A single leucine, at the end of a helix and just ahead of a loop, sat at the centre of this site on the small ribosomal subunit protein bS6m from Phaeosphaeria nodorum. The binder was a 112-residue nanobody. Every structure and outcome here was computed, and none was measured in an assay.

Target sequence: MLYEMIGVVRPGRLSEVKEIAKTAGNIILSQQGVVRGYSNWGTFLLPKPAKKLQSTHHYGHHFIMRFDASARAQHALRRTMSLDPRLIRYSVVKMGEKFEHIKDVPGVAKFR

Starting nanobody: EVQLVESGGGLVQAGGSLRLSCVASGITIKGNTLAWYRQPPGNERDWVATIDDDSSAYADSVKGRFTVSRDNAKNTLYLQMNSLEPEDTATYYCWDFNAEIWGQGTLVTVSS

Structure prediction before any mutation:
């Protein structure tokens, strides 16, 4: 199954974004999944402010990971991401079982 | 009346081990999400590890070397630190996400 993870990290923390993305990818690979790629969307104003560790965040650095995995593997990803307080938000969306079912994602950037 | 009290810090040589404790009073830690943070001299507090009832997660810099655990009967959170490096020198704090409180910290100094 094809999934898309969107992670939101407090701004100014590119090293944390890279670390979290690597951890997310390693969880998928360890469960015999496939990481299709990453996109770095950069920092955007949040539609609704997020509170973490007694701080309110109005902006977040957004990154995307697309991957193929079992339902068990994506559940393992969610468990670990929920425990990482450097992520102020995240989501995992089921995209489809075949590549032709995936729409183009605008504003995609790549990690280097 | 709600307190978290860290202990177990000290001076240790590189490659050594320490076990930190965080004893809670005025709250019960069972069912809560707890974390360890550390603050290197002159730097911000950095996330180290998180634990809930089912799972734990770690920052990359400590994976494979540190283990977070807890004993609900003793109302105590632990951090086992192995293969210590000078870069692990910091004041270590525990945090309870549910009660939103910090401990006072315990200093760990790792000499080369």

Numbering runs sequentially along each chain, not by an antibody scheme. That leucine, the target's L83, met the binder's CDR2 loop. Framework residue W47 lay against the target's D84, P85 and R86, while CDR3 reached its L53 and Q54.

Each variant was built on the reference, the best design up to that point. Edited residues are always the binder's, and the residues they touch are the target's.

## Variant 1: T50V, S55T, A59V

All three edits fell in CDR2. T50 rested on L83 and hydrogen-bonded to its backbone, S55 grazed R79 and L83, and A59 grazed E19 and R86. The predicted result was a large setback. The variant could not be placed reliably on the target. Valine resembles threonine but lacks its hydroxyl, so a lost hydrogen bond may have contributed.

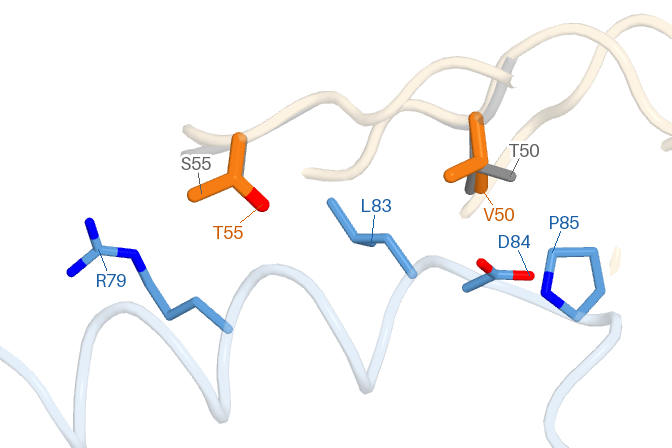
T50V and S55T laid onto the reference pose near R79, L83, D84 and P85, with old side chains gray, new ones orange and target residues blue. Throughout, dashed lines are the polar contacts of just the one model drawn; the description keeps to bonds found in a majority of the models.

## Variant 2: T33S, T50E, A57L

T33, in CDR1, brushed L83, while T50 and CDR2's A57 sat firmly against it. These edits weakened predicted binding. No trustworthy pose emerged. Glutamate at 50 may have put a charge too near the greasy leucine, though its effect was not isolated.

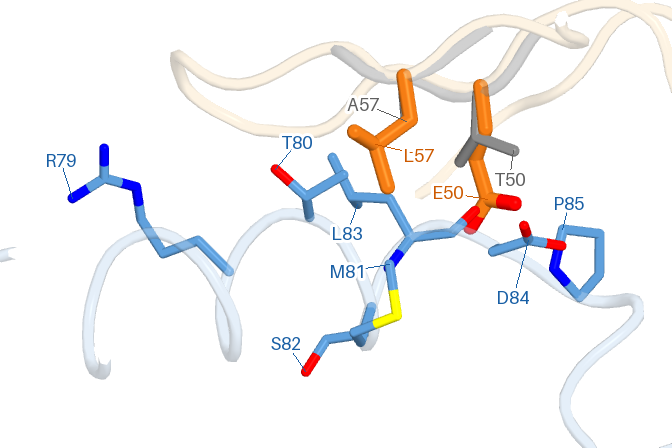
A57L and T50E laid onto the reference pose beside target residues R79 through P85.

## Variant 3: T33S, S55R, W95H

T33 and S55 lightly touched L83, S55 also reached R79, and CDR3's W95 lay against L53 and Q54. The computed affinity trailed the reference's by a wide margin. The pose was uncertain. Arginine might have repelled R79, and histidine offers less packing surface than tryptophan.

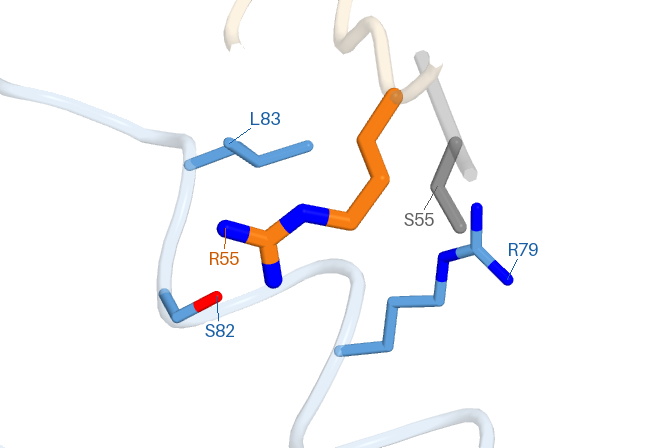
S55R with the target's R79, S82 and L83.

## Variant 4: T50M, A57W, W95N

T50 and A57 both leaned on L83, and W95 on L53 and Q54. Adding these edits was expected to make binding much weaker. The model found no dependable arrangement. Two bulkier side chains could have crowded L83 just as CDR3 lost a large ring.

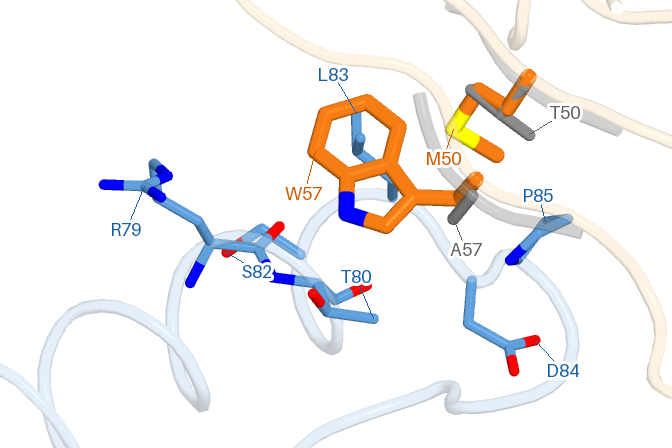
A57W and T50M laid onto the reference pose around R79, T80, L83, D84 and P85.

## Variant 5: A59R

A59 made only glancing contact with E19 and R86. The model suggested that A59R left affinity higher than before, and this variant became the reference. The arginine sat near R86, a like charge, which does not explain the gain. The acidic E16 and E19 may have made the area hospitable to a long, positive side chain, but no salt bridge from it appeared here.

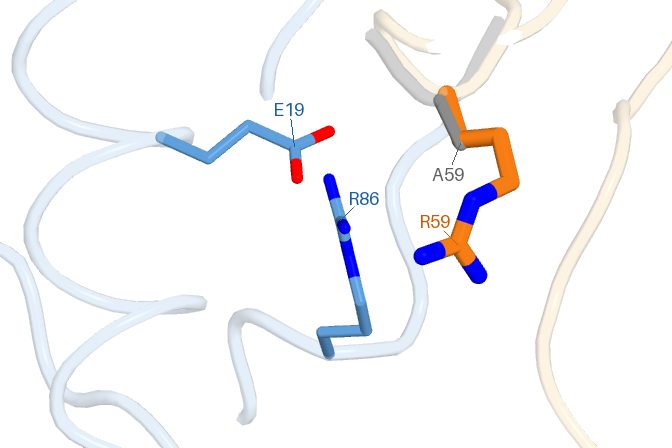
A59R with the target's E19 and R86.

## Variant 6: A57H

A57 pressed its small methyl group against L83. Introducing histidine sharply lowered predicted affinity. With no reliable pose to inspect, the cause was unclear. The ring may not have fitted among the binder side chains then surrounding it.

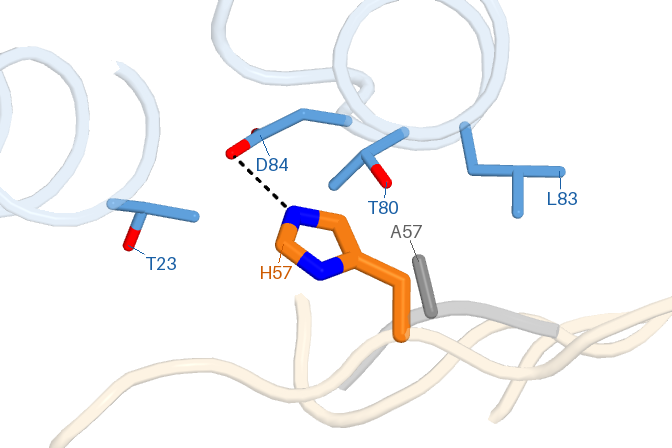
A57H with the target's T23, T80, L83 and D84.

## Variant 7: T50S, S56T, A57H

T50 held L83's backbone, A57 rested on that leucine, and CDR2's S56 skimmed it. The prediction was a large setback. The complex remained poorly defined. Serine kept a hydroxyl at 50 and freed some space, but in this combination that did not make up for the histidine.

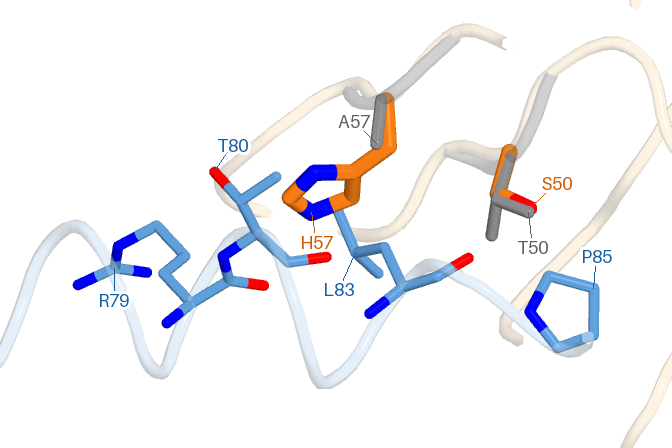
A57H and T50S laid onto the reference pose near R79, T80, L83 and P85.

## Variant 8: R59W

R59 lay close to the positive R86. R59W greatly weakened predicted binding. No convincing pose was found. Removing a like-charge pairing might sound helpful, but a rigid, uncharged ring probably suited this charged patch less than flexible arginine did.

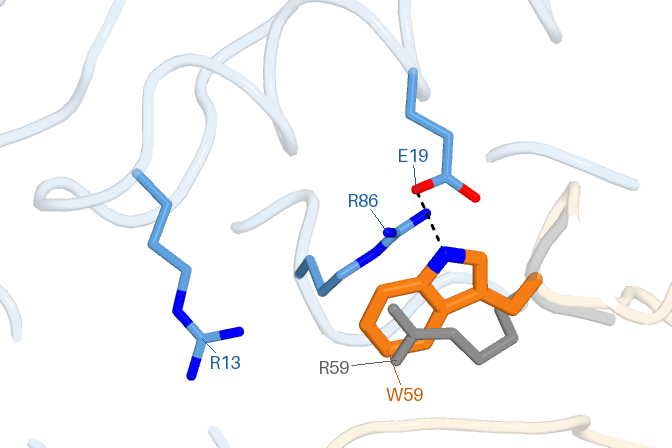
R59W with the target's R13, E19 and R86.

## Variant 9: E100D

E100, in CDR3, formed a backbone hydrogen bond with Q54. The modelled affinity with E100D fell far below the reference's. The binder had no settled position. Aspartate keeps the charge and the backbone atoms, so the contacts do not explain the loss.

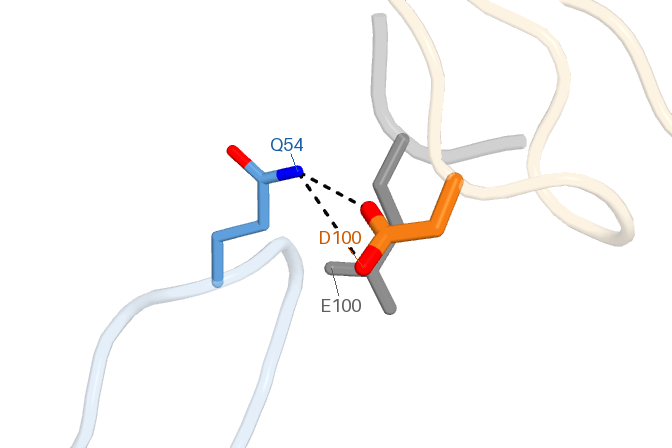
E100D with the target's Q54.

## Variant 10: D54K, S56P, F97L

In CDR2, D54 formed a salt bridge with R79 and S56 grazed L83. CDR3's F97 lay against L53 and P85. Adding these edits was predicted to make binding much weaker. The pose could not be trusted. Reversing the charge opposite R79 was one plausible cause, and distorting the loop with proline was another.

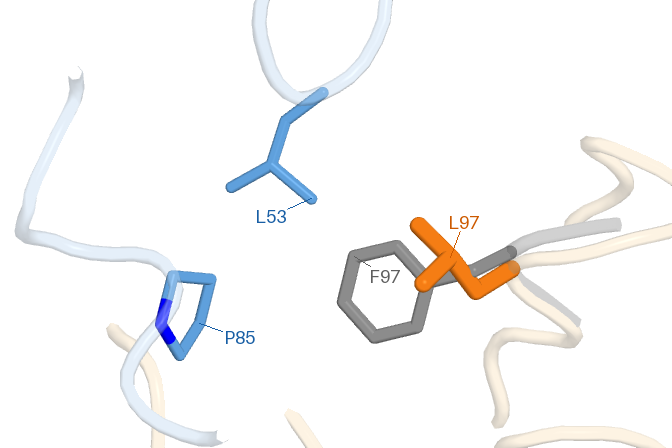
F97L with the target's L53 and P85.

## Variant 11: T50S, A57H, Y58D

T50 and A57 flanked L83, with T50 bonded to its backbone, while Y58 in CDR2 had no lasting target contact. The model put affinity higher than before, so all three edits entered the reference.

S50 kept the hydrogen bond and the packing. H57 spread across T80, L83 and D84, and hydrogen-bonded to D84. D58 made no consistent contact, but the binder's framework D46 gained a salt bridge with R10, at the price of sitting near the acidic E16.

Histidine at 57 had fared badly both alone and alongside T50S and S56T. Its value evidently depended on its neighbours, and Y58D may have let the loop settle differently.

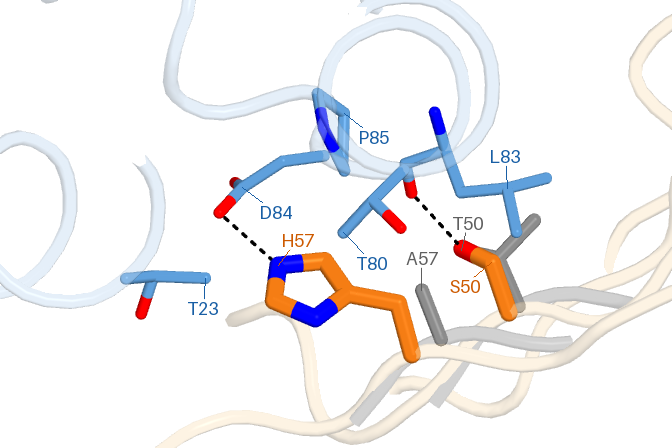
A57H and T50S with the target's T23, T80, L83, D84 and P85.

## Variant 12: T33I, D52E, R59H

T33 brushed L83, CDR2's D52 sat against it, and R59 was near R86. Introducing these edits lowered predicted affinity substantially. I33 and E52 only skimmed L83. H59 gained a hydrogen bond to R86, but the binder lost the D46 salt bridge to R10 and D60's backbone bond to E19. One new bond apparently could not offset a loosening across the charged patch.

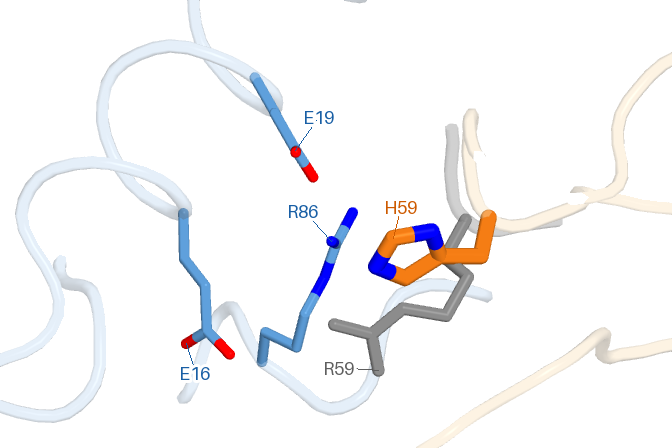
R59H with the target's E16, E19 and R86.

## Variant 13: D52H, S55V, F97H

D52 rested on L83, S55 grazed R79 and L83, and F97 by now leaned only on P85. The predicted result was an improvement, and this became the reference.

V55 fitted against L83 and R79, as suits a small hydrophobic side chain beside a leucine and an arginine's carbon stem. H52 touched L83 only lightly and H97 had no regular partner, while the binder's framework W102 gained packing against Q54. The valine offered the most direct explanation, but was never tested alone.

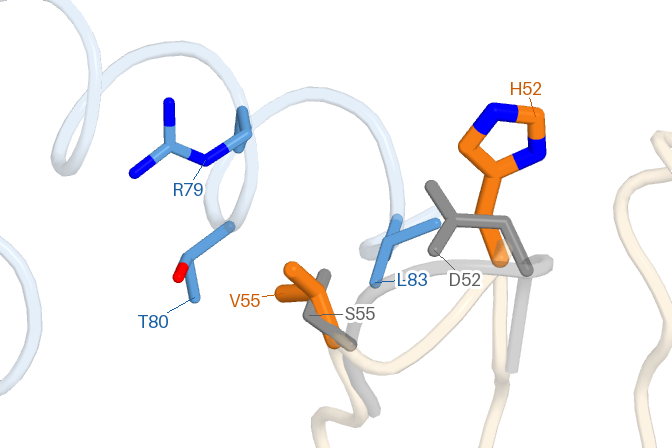
S55V and D52H with the target's R79, T80 and L83.

## Variant 14: S56D, H57M, R59V

S56 skimmed L83, and H57 covered T80, L83 and D84 while bonding to D84. R59 now formed a salt bridge with E16, despite lying near R10 and R86. These edits weakened predicted binding.

M57 extended its contacts to T23 and M81, and the binder's V55 reached T80, but the D84 hydrogen bond was gone. V59 merely grazed E19 and R86, and D56 stayed marginal. The extra packing seemed not to repay the lost polar interactions.

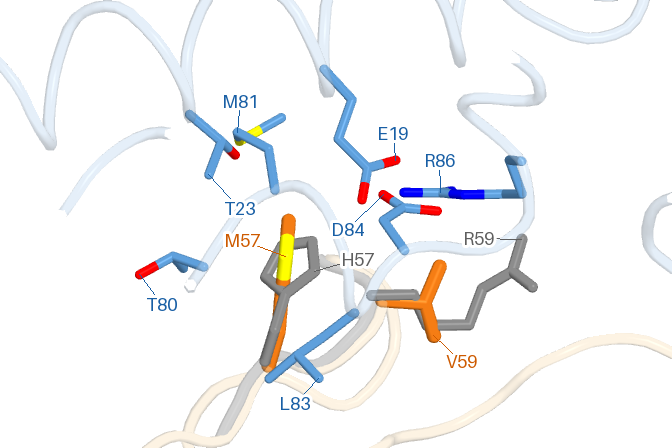
H57M and R59V with the target's E19, T23, T80, M81, L83, D84 and R86.

## Variant 15: H52F, H57S, W95Y

H52 brushed L83, H57 spanned T80, L83 and D84, and W95 by this point only grazed Q54. The computed affinity trailed far behind the reference's. F52 and Y95 stayed peripheral, while S57 retained only L83. The binder also lost R59's salt bridge to E16 and W102's packing against Q54. Serine was probably too short to do the histidine's job, though the other edits may have contributed.

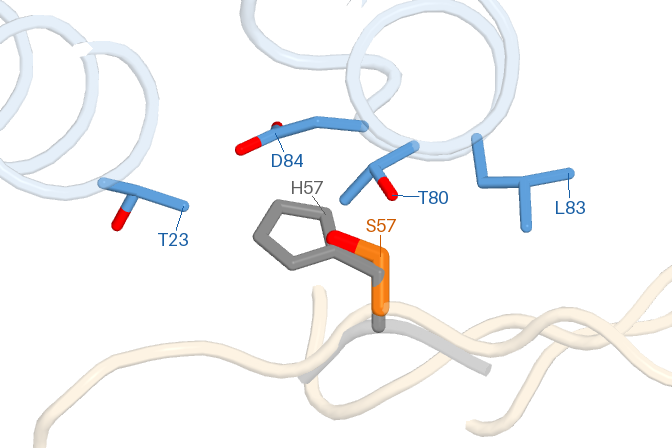
H57S with the target's T23, T80, L83 and D84.

## Variant 16: T33D, S56A, R59H

T33 and S56 lay at the fringe of L83, and R59 paired with E16. Adding these edits was expected to make binding much weaker. No dependable pose resulted. Histidine is shorter than arginine and mostly uncharged, so it may have failed to hold E16, while D33 brought a charge near the leucine.

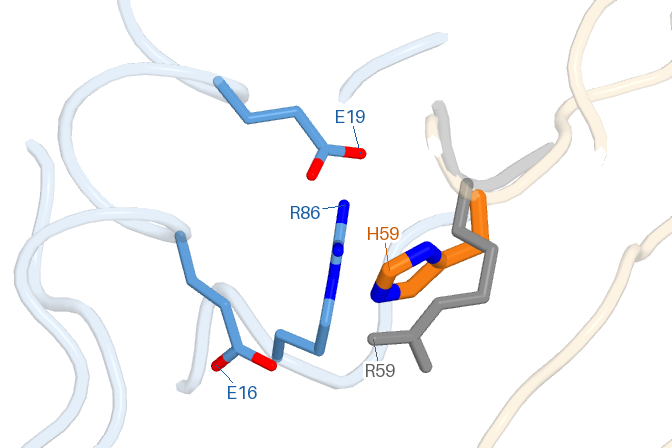
R59H laid onto the reference pose near E16, E19 and R86.

## Variant 17: H52Y, S56T, D58E

H52 and S56 lightly touched L83, and D58 now brushed E19. The model left affinity about where it was, and the reference stayed. Each new side chain kept the same faint contact, suggesting some tolerance at these edge positions.

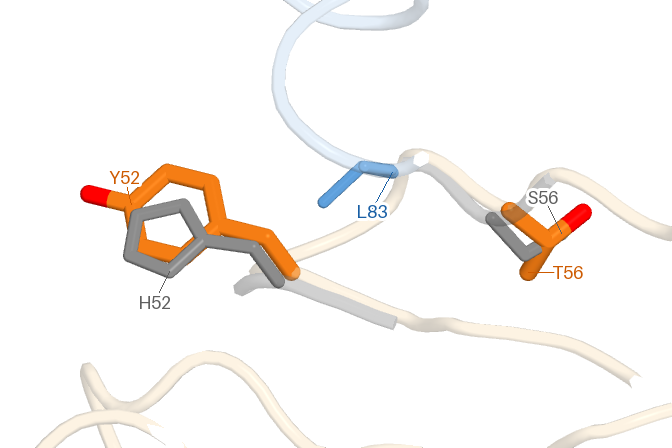
H52Y and S56T with the target's L83.

## What this target wants

The best design was variant 13, with a confidently modelled interface and predicted binding far better than the start's. It carried T50S, D52H, S55V, A57H, Y58D, A59R and F97H.

Final nanobody: EVQLVESGGGLVQAGGSLRLSCVASGITIKGNTLAWYRQPPGNERDWVASIHDDVSHDRDSVKGRFTVSRDNAKNTLYLQMNSLEPEDTATYYCWDHNAEIWGQGTLVTVSS

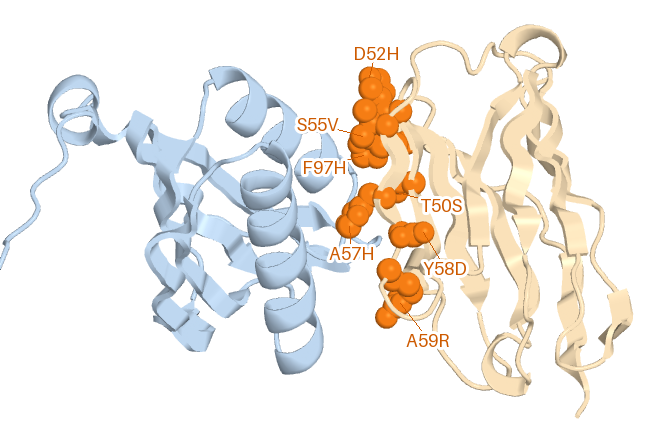
The final complex, with the target pale blue, the binder pale orange and side chains that differ from the start as orange spheres.

The predictions favored surrounding the target's L83 with CDR2: a small hydroxyl at binder position 50 to bond to its backbone, a compact hydrophobic residue at 55, and histidine at 57 to reach D84. That histidine paid off only when S50 and D58 accompanied it.

At the charged patch, they favored arginine at binder position 59, which ultimately paired with the target's E16. The framework mattered too. The binder's D46 formed salt bridges with R10 and R13, and its D60 with K22. Its W47 covered D84, P85 and R86, its Y37 met L53, and its W102 held Q54.

The predictions argued against replacing R59 or shortening E100 to aspartate. Variants that lost the hydroxyl at 50 or reversed the charge at 54 also fared poorly, though always with other edits present. Above all, the predictions favored keeping the polar contacts with the target's D84 and E16 over trading them for more hydrophobic packing.